# Designing a nanobody against an archaeal CRM domain-containing protein

Target, a CRM domain-containing protein from Archaea: MMDKVVLGRLALDIPVSVQVGKNGISDALLKELGILLKKRKLIKVRLLRSFLGTSEKKETIEHLATVTQSQVVFARGNTFALYREKL

Starting nanobody, numbered sequentially along the chain: QVQLVESGGGSVQAGGSLRLSCAASGQTSSVKVYGWFRQAPGKEREGVAALRVKGLEAYYADSVKGRFTVSLDNAKNTVYLQMNSLKPEDTALYYCAAFGLPIDAGGGTEIISYWGQGTQVTVSA

Predicted starting complex, target first:
Amino acid sequence: MMDKVVLGRLALDIPVSVQVGKNGISDALLKELGILLKKRKLIKVRLLRSFLGTSEKKETIEHLATVTQSQVVFARGNTFALYREKL
Amino acid sequence: QVQLVESGGGSVQAGGSLRLSCAASGQTSSVKVYGWFRQAPGKEREGVAALRVKGLEAYYADSVKGRFTVSLDNAKNTVYLQMNSLKPEDTALYYCAAFGLPIDAGGGTEIISYWGQGTQVTVSA
């Protein structure tokens, strides 16, 4: 069982896999996140300034974690990591 | 493959100190994070400390902050856990773990973990 302490540290060493820009939180983005979490379990996401100018960062991160059934294990600046244990 | 061997456990009275060692061998260059975990009887295993090899950045569970220090001697490939101001609730089997991220072509790679056998720490009131 992976611990948030370890997962958050591993997240520092992975590349950003997904960027959220002017198109915001679309159905296509949610499908992409789901696919990536199923494959990799741990992914890093960056919120671009074009998105942040119109949306609240903390609420967005919590929303994405909820709808993808994942855990936020790292958040620093405009970048965060999601983890979902695969069955 | 990475092999981990813990040592340094034992019995100590509350307020005392212990230093755990974890000797790592094998393909240690693949390790990104070393971690210390513990499991008390009847409880789930929990993370205690993590050390990111790059930059030697340390992170701790709230329950041990200010009392425990994790470090790495790169020359000896040995991870340490200095435990000060020990409390009876720190009594547990302590495990060293190593975590890697294999180089991949863009996905499909799981986190790789290696675990030691554990070393017992017992803290008397």
């Amino acid at each position: 069982m992976m611990d948030k302490v370890v997962l958050g540290r591993l997240a520092l060493d992975i590349p950003v896999s997904v960027q959220v820009g002017k198109n915001g939180i679309s159905d296509a983005l949610l499908k992409e996140l789901g696919i990536l979490l199923k494959k990799r379990k741990l992914i890093k996401v960056r919120l671009l300034r074009s998105f942040l100018g119109t949306s609240e960062k903390k609420e967005t991160i919590e929303h994405l974690a909820t709808v993808t059934q994942s855990q936020v294990v790292f958040a620093r600046g405009n970048t965060f990591a999601l983890y979902r244990e695969k069955l | 493959q990475v092999q981990l061997v813990e040592s340094g456990g034992g019995s100590v009275q509350a307020g005392g100190s212990l230093r755990l060692s974890c000797a790592a061998s094998g393909q240690t260059s693949s390790v990104k994070v070393y971690g210390w975990f513990r499991q008390a009887p009847g409880k789930e295993r929990e993370g205690v400390a993590a050390l990111r090899v790059k930059g030697l950045e340390a992170y701790y569970a709230d329950s041990v902050k200010g009392r425990f220090t994790v470090s790495l001697d790169n020359a000896k490939n040995t991870v340490y856990l200095q435990m000060n101001s020990l409390k009876p609730e720190d009594t547990a089997l302590y495990y060293c773990a190593a975590f890697g991220l294999p180089i991949d072509a863009g996905g499909g790679t799981e986190i790789i973990s290696y675990w030691g056998q554990g070393t017992q720490v017992t803290v008397s009131a």

All structures and outcomes here come from computational prediction, and real binding may differ.

## Contacts from CDR2 and CDR3

The first variant carries K54M, Y59F and I111V. In the binder, K54 grazes target D13, Y59 rests on target R9, and I111 packs against target M2, L10 and L42. Should these mutations be made, recognition is predicted to continue largely unaltered. The variant has no reliable pose to interpret, and the starting sequence remains the working design.

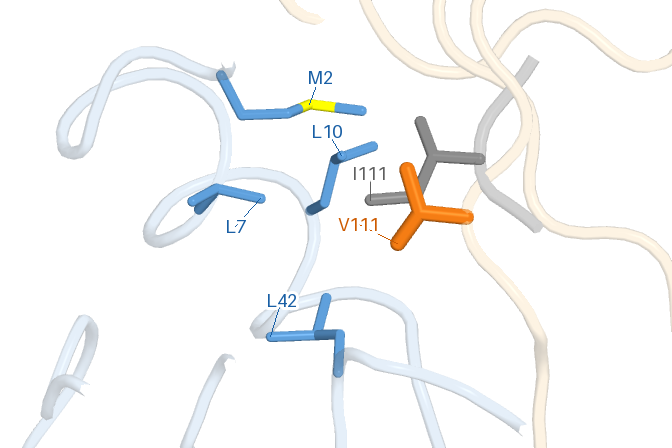
I111V beside target M2, L7, L10 and L42, with the old side chain gray, the new one orange and target residues blue. Only one of the repeated predictions is pictured each time, with dashes for its possible hydrogen bonds; the text goes by what most predictions agree on, which may be fewer bonds.

Next come I103N and T109L in CDR3, where I103 has no stable contact and T109 only brushes target R40. The predicted call is little effect on binding. The pose is again uncertain, and neither mutation is kept.

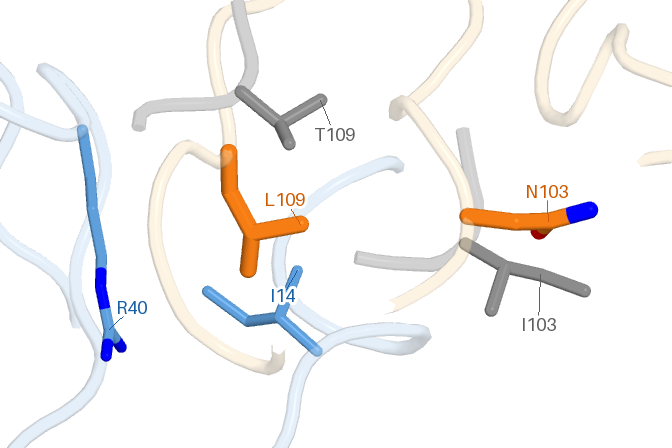
T109L and I103N with target I14 and R40.

Another variant combines Y59N, F99D and G107Q. Y59 lies on target R9, F99 packs against target M2, V6 and L10, and G107 skims target R40. The binder is likely looser than the working design. It cannot be placed confidently. A charge on that hydrophobic patch is a plausible cause, although F99D is not tested alone.

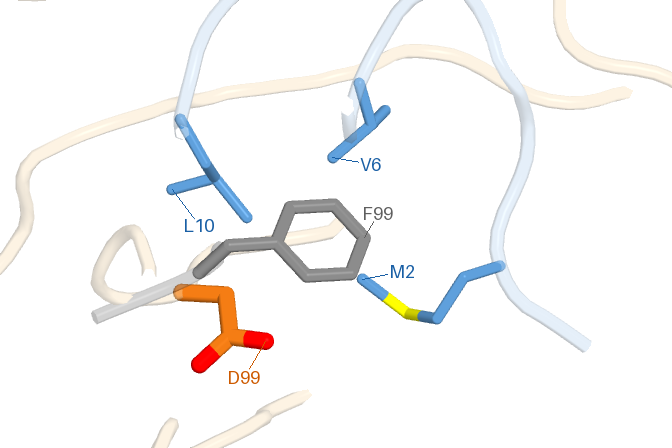
F99D with target M2, V6 and L10, the variant laid onto the earlier design's pose.

## The target helix from V5 to D13

K32E, Y59T and T109K replace residues that respectively graze target L10 and D13, pack on target R9, and brush target R40. The result is likely on par with the working design. T59 packs on target V5 and R9 and hydrogen-bonds to R9, while K109 reaches target I14, P15 and the D13 backbone. E32, however, sits near the like charge of target D13, which may cancel these gains.

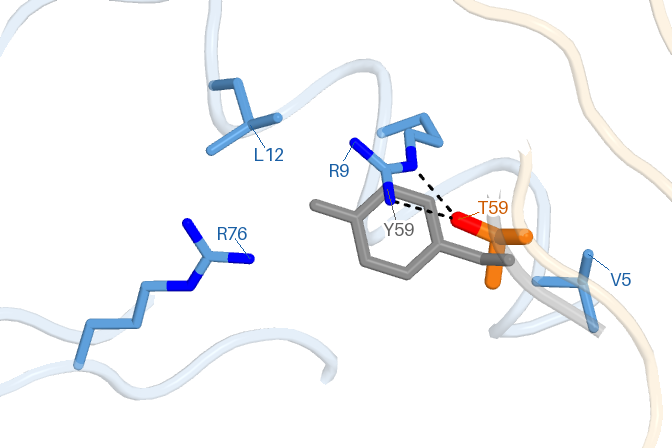
Y59T with target V5, R9, L12 and R76.

Now pair Y59N with I103N, replacing the ring on target R9 and an isoleucine with no regular partner. With both in place, predicted binding is far stronger, and this becomes the working design. N59 packs on target V5 and R9 and hydrogen-bonds to the V5 backbone. Binder R52 and the A58 backbone also engage target R9, while N103 makes no steady contact. A smaller polar residue at 59 may let CDR2 settle against the helix. Still, each mutation has appeared in another combination without benefit, so neither earns sole credit.

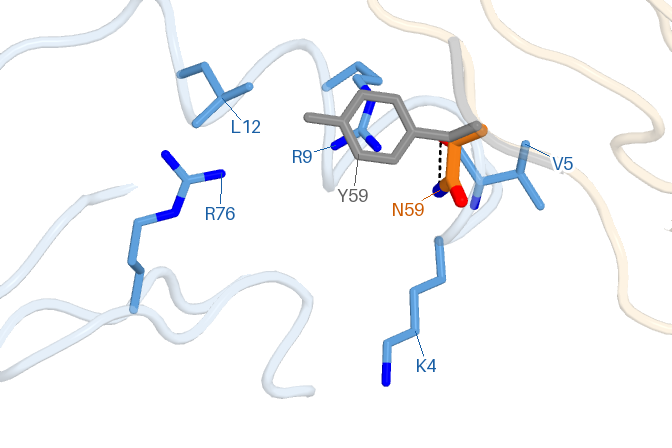
Y59N with target K4, V5, R9, L12 and R76.

Consider V33S, D104E and G107I. V33 in CDR1 packs on target R9 and L10, D104 lightly touches target R40, and the G107 backbone hydrogen-bonds to target S17. Should all three be made, recognition is expected to deteriorate sharply. No dependable pose emerges. Lost hydrophobic packing at 33 or a stiffer loop at 107 could be responsible.

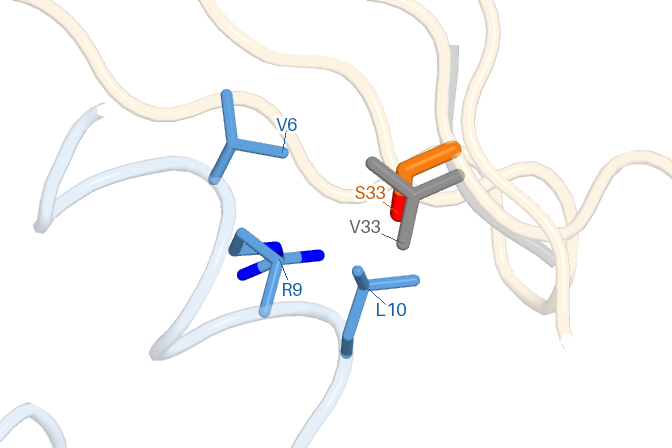
V33S with target V6, R9 and L10.

E57D shortens a CDR2 side chain that just reaches target R9 and L12. The prediction is essentially no change in binding, so E57 stays. Aspartate keeps the charge and the same glancing contacts, which probably explains the tolerance.

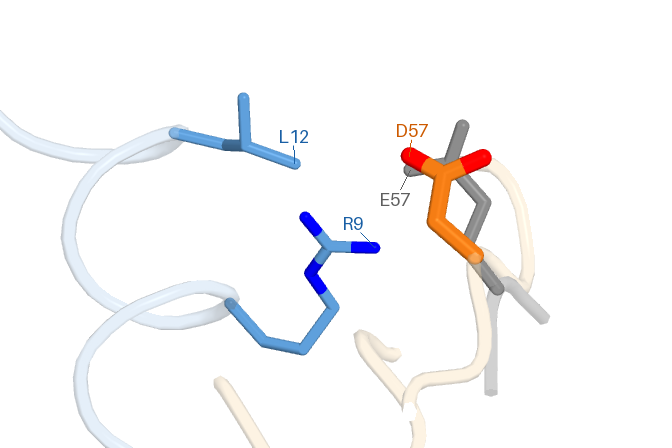
E57D with target R9 and L12.

## CDR3 between target L10 and R40

G108Y adds a side chain where only the binder backbone hydrogen-bonds to target R40. This binder is likely tighter and becomes the working design. Y108 keeps that bond, adds one to the target R40 backbone, and packs on target I14 and R40. The ring's new surface apparently outweighs the contacts that binder T109 loses with target I14 and L42.

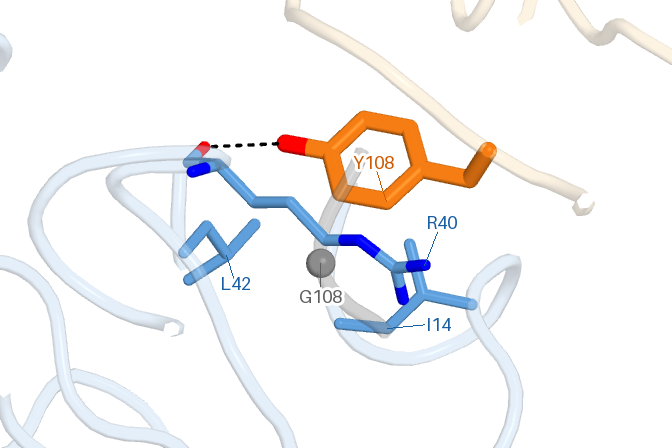
G108Y with target I14, R40 and L42, the old binder laid onto the new pose.

L101A trims a leucine that packs on target L10, D13 and I14. It likely makes a far poorer binder. Alanine holds no steady contact, and binder Y108 and I111 lose their packing on target R40 and L42, respectively. New polar contacts form, including a salt bridge from binder D104 to target R40, but they seem unable to replace the leucine's packing.

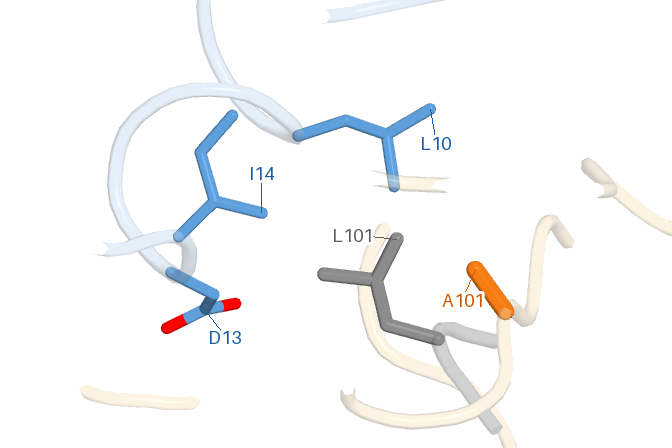
L101A with target L10, D13 and I14.

T109L, now alone, replaces a threonine in marginal contact with target K39 and R40. With it in place, modelled binding is weaker than for the working design. L109 packs on target R40 while binder Y108 stops doing so, suggesting that the neighbors compete in this loop.

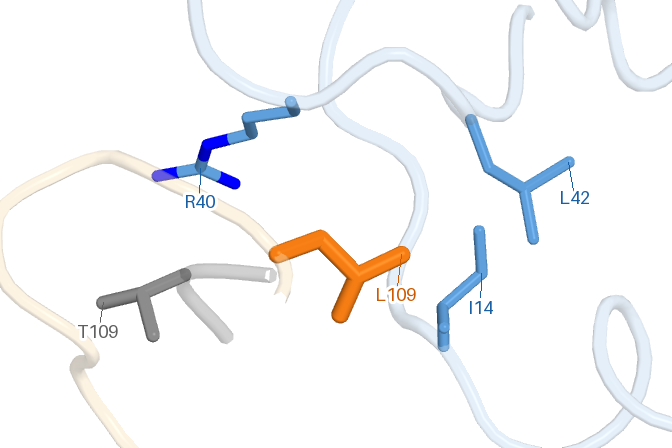
T109L with target I14, R40 and L42.

The following variant joins T109L to P102R and D104L, at two positions with no lasting target contact. Should these be made together, recognition is predicted to improve, and all three enter the working design. L109 packs on target R40 and forms a backbone-to-backbone hydrogen bond with target K39. Binder N103 now hydrogen-bonds to target R40, the G106 backbone bonds to target K39, and E57 forms a salt bridge with target R76. Binder L101 and Y108 both leave target I14.

R102 and L104 make no steady contacts themselves, so one or both probably act by reshaping the loop. A mutation that is unfavorable alone can belong to a favorable combination.

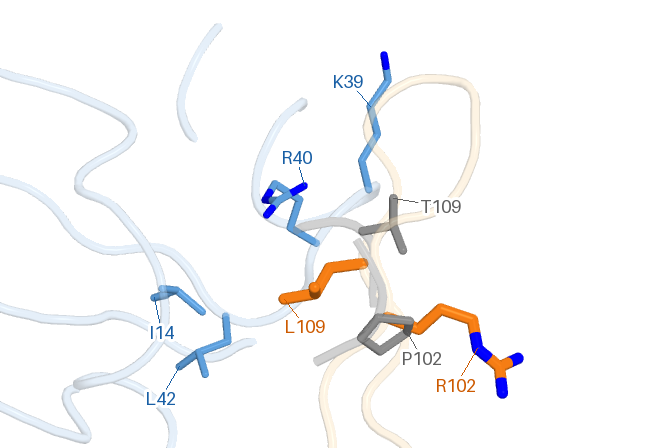
T109L and P102R with target I14, K39, R40 and L42.

Take K32S, L109E and I111T. K32 packs on target D13, L109 engages target K39 and R40, and I111 loosely borders the hydrophobic patch around target M2 and L10. The predicted call is greatly reduced binding. E109 keeps the leucine's contacts and adds a salt bridge to target R40, and T111 packs on target M2. However, S32 only grazes target D13, binder L101 loses its packing there, and the bridge from binder E57 to target R76 disappears. These scattered losses may outweigh the new charge pair.

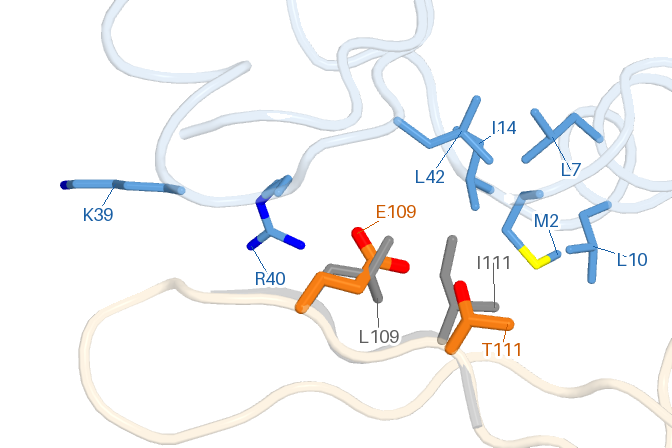
L109E and I111T with target M2, L7, L10, I14, K39, R40 and L42.

A58D, N103M and G107D all alter hydrogen-bonding residues. The A58 backbone bonds to target R9, while N103 and the G107 backbone bond to target R40. This binder is likely looser than the working design. Both backbone bonds survive, but M103 finds no stable partner. Losing the asparagine's bond is one possible cause, and neither aspartate gains a salt bridge to compensate.

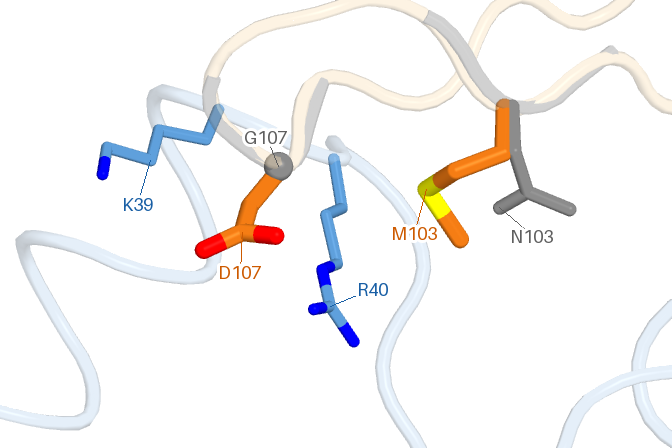
G107D and N103M with target K39 and R40.

## CDR2 and the surroundings of target D13

L56G removes a CDR2 side chain with no consistent target contact. The variant is likely on par with the working design and is not adopted. G56 also makes no contact, as expected for a position outside the interface.

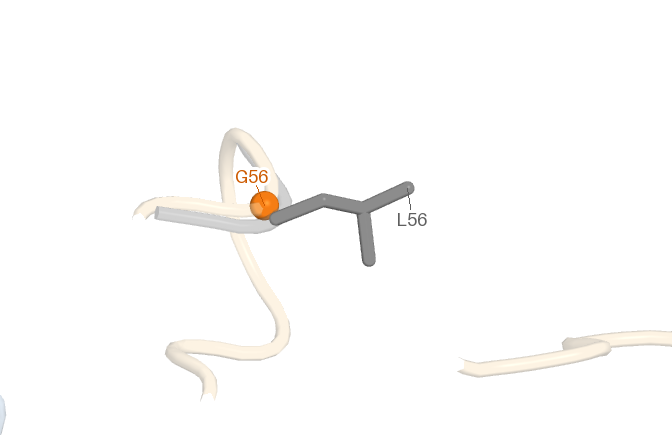
L56G, with no target residue close enough to be drawn.

K54A shortens another CDR2 residue that lacks a steady partner. With it in place, predicted binding is about the same, and K54 stays. No contacts change, suggesting that this lysine contributes little despite the nearby acidic target D13.

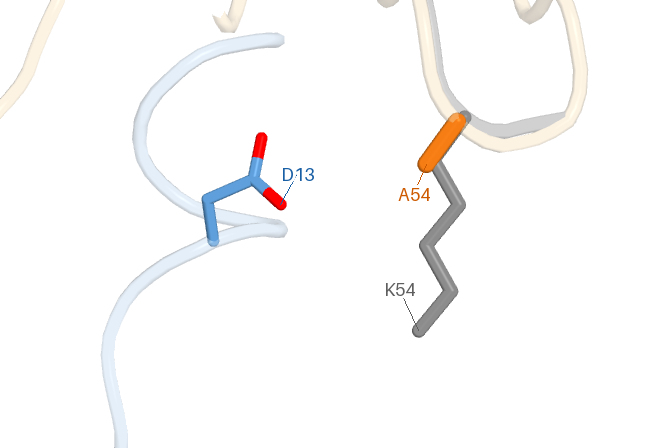
K54A with target D13.

R52S, A58S and L101R are made together. R52 packs on target R9 and L12, hydrogen-bonds to the L12 backbone and forms a salt bridge with target D13. The A58 backbone bonds to target R9, and L101 packs on target L10 and D13. Should these mutations be made, recognition is expected to deteriorate greatly. S58 keeps its bond, but S52 scarcely reaches the helix. R101 takes over the salt bridge and packs on target I14 instead of L10, while binder N103 and G107 lose their bonds to target R40. Moving the charge pair apparently cannot make up for the lost packing and hydrogen bonds.

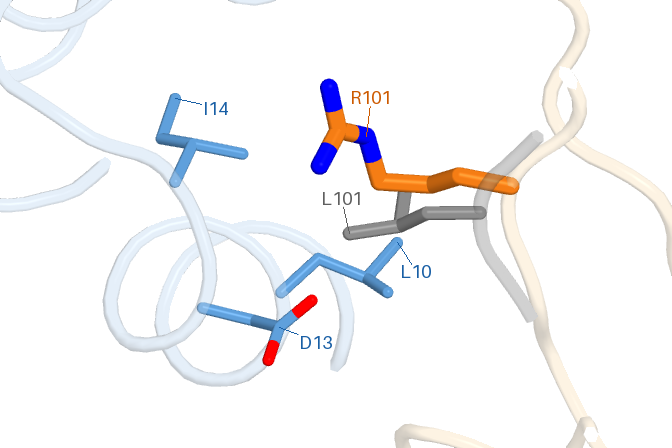
L101R with target L10, D13 and I14.

## What this target wants

The best design carries Y59N, P102R, I103N, D104L, G108Y and T109L. It has a confidently modelled interface and is predicted to bind far better than the start.

Final sequence: QVQLVESGGGSVQAGGSLRLSCAASGQTSSVKVYGWFRQAPGKEREGVAALRVKGLEANYADSVKGRFTVSLDNAKNTVYLQMNSLKPEDTALYYCAAFGLRNLAGGYLEIISYWGQGTQVTVSA

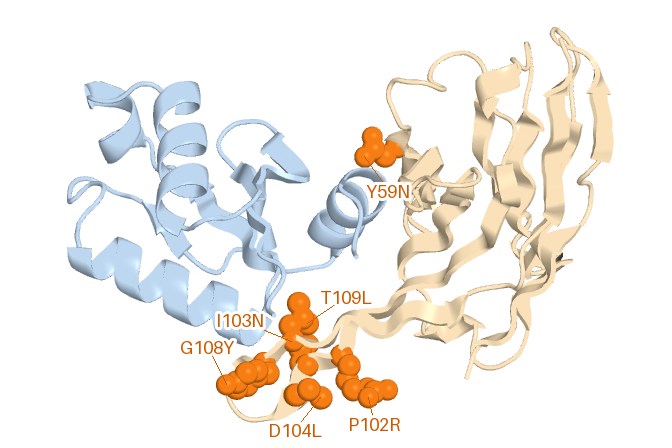
The final complex, with the target pale blue, the binder pale orange and side chains that differ from the start as orange spheres.

The predictions favor hydrophobic side chains on the target patch of M2, V6 and L10, supplied by binder V33, F37, F99 and L101. The evidence is clearest for L101, which was tested alone. Along the same helix, they favor a long, positive residue at binder 52 to span target R9 and L12 and pair with D13. A small polar residue at binder 59 suits target V5 and R9, at least alongside N103.

Around target K39 and R40, the predictions favor a CDR3 that offers hydrogen bonds from N103 and its backbone, with packing from Y108 and L109. Leucine at 109 is favored only in the company of R102 and L104. Binder positions 54 and 56 tolerate smaller residues.

Avoid shrinking binder L101, and be wary of polar replacements at V33 and F99 or of removing R52, although those were tested only in combinations. Above all, the predictions do not favor giving up established packing for a new salt bridge.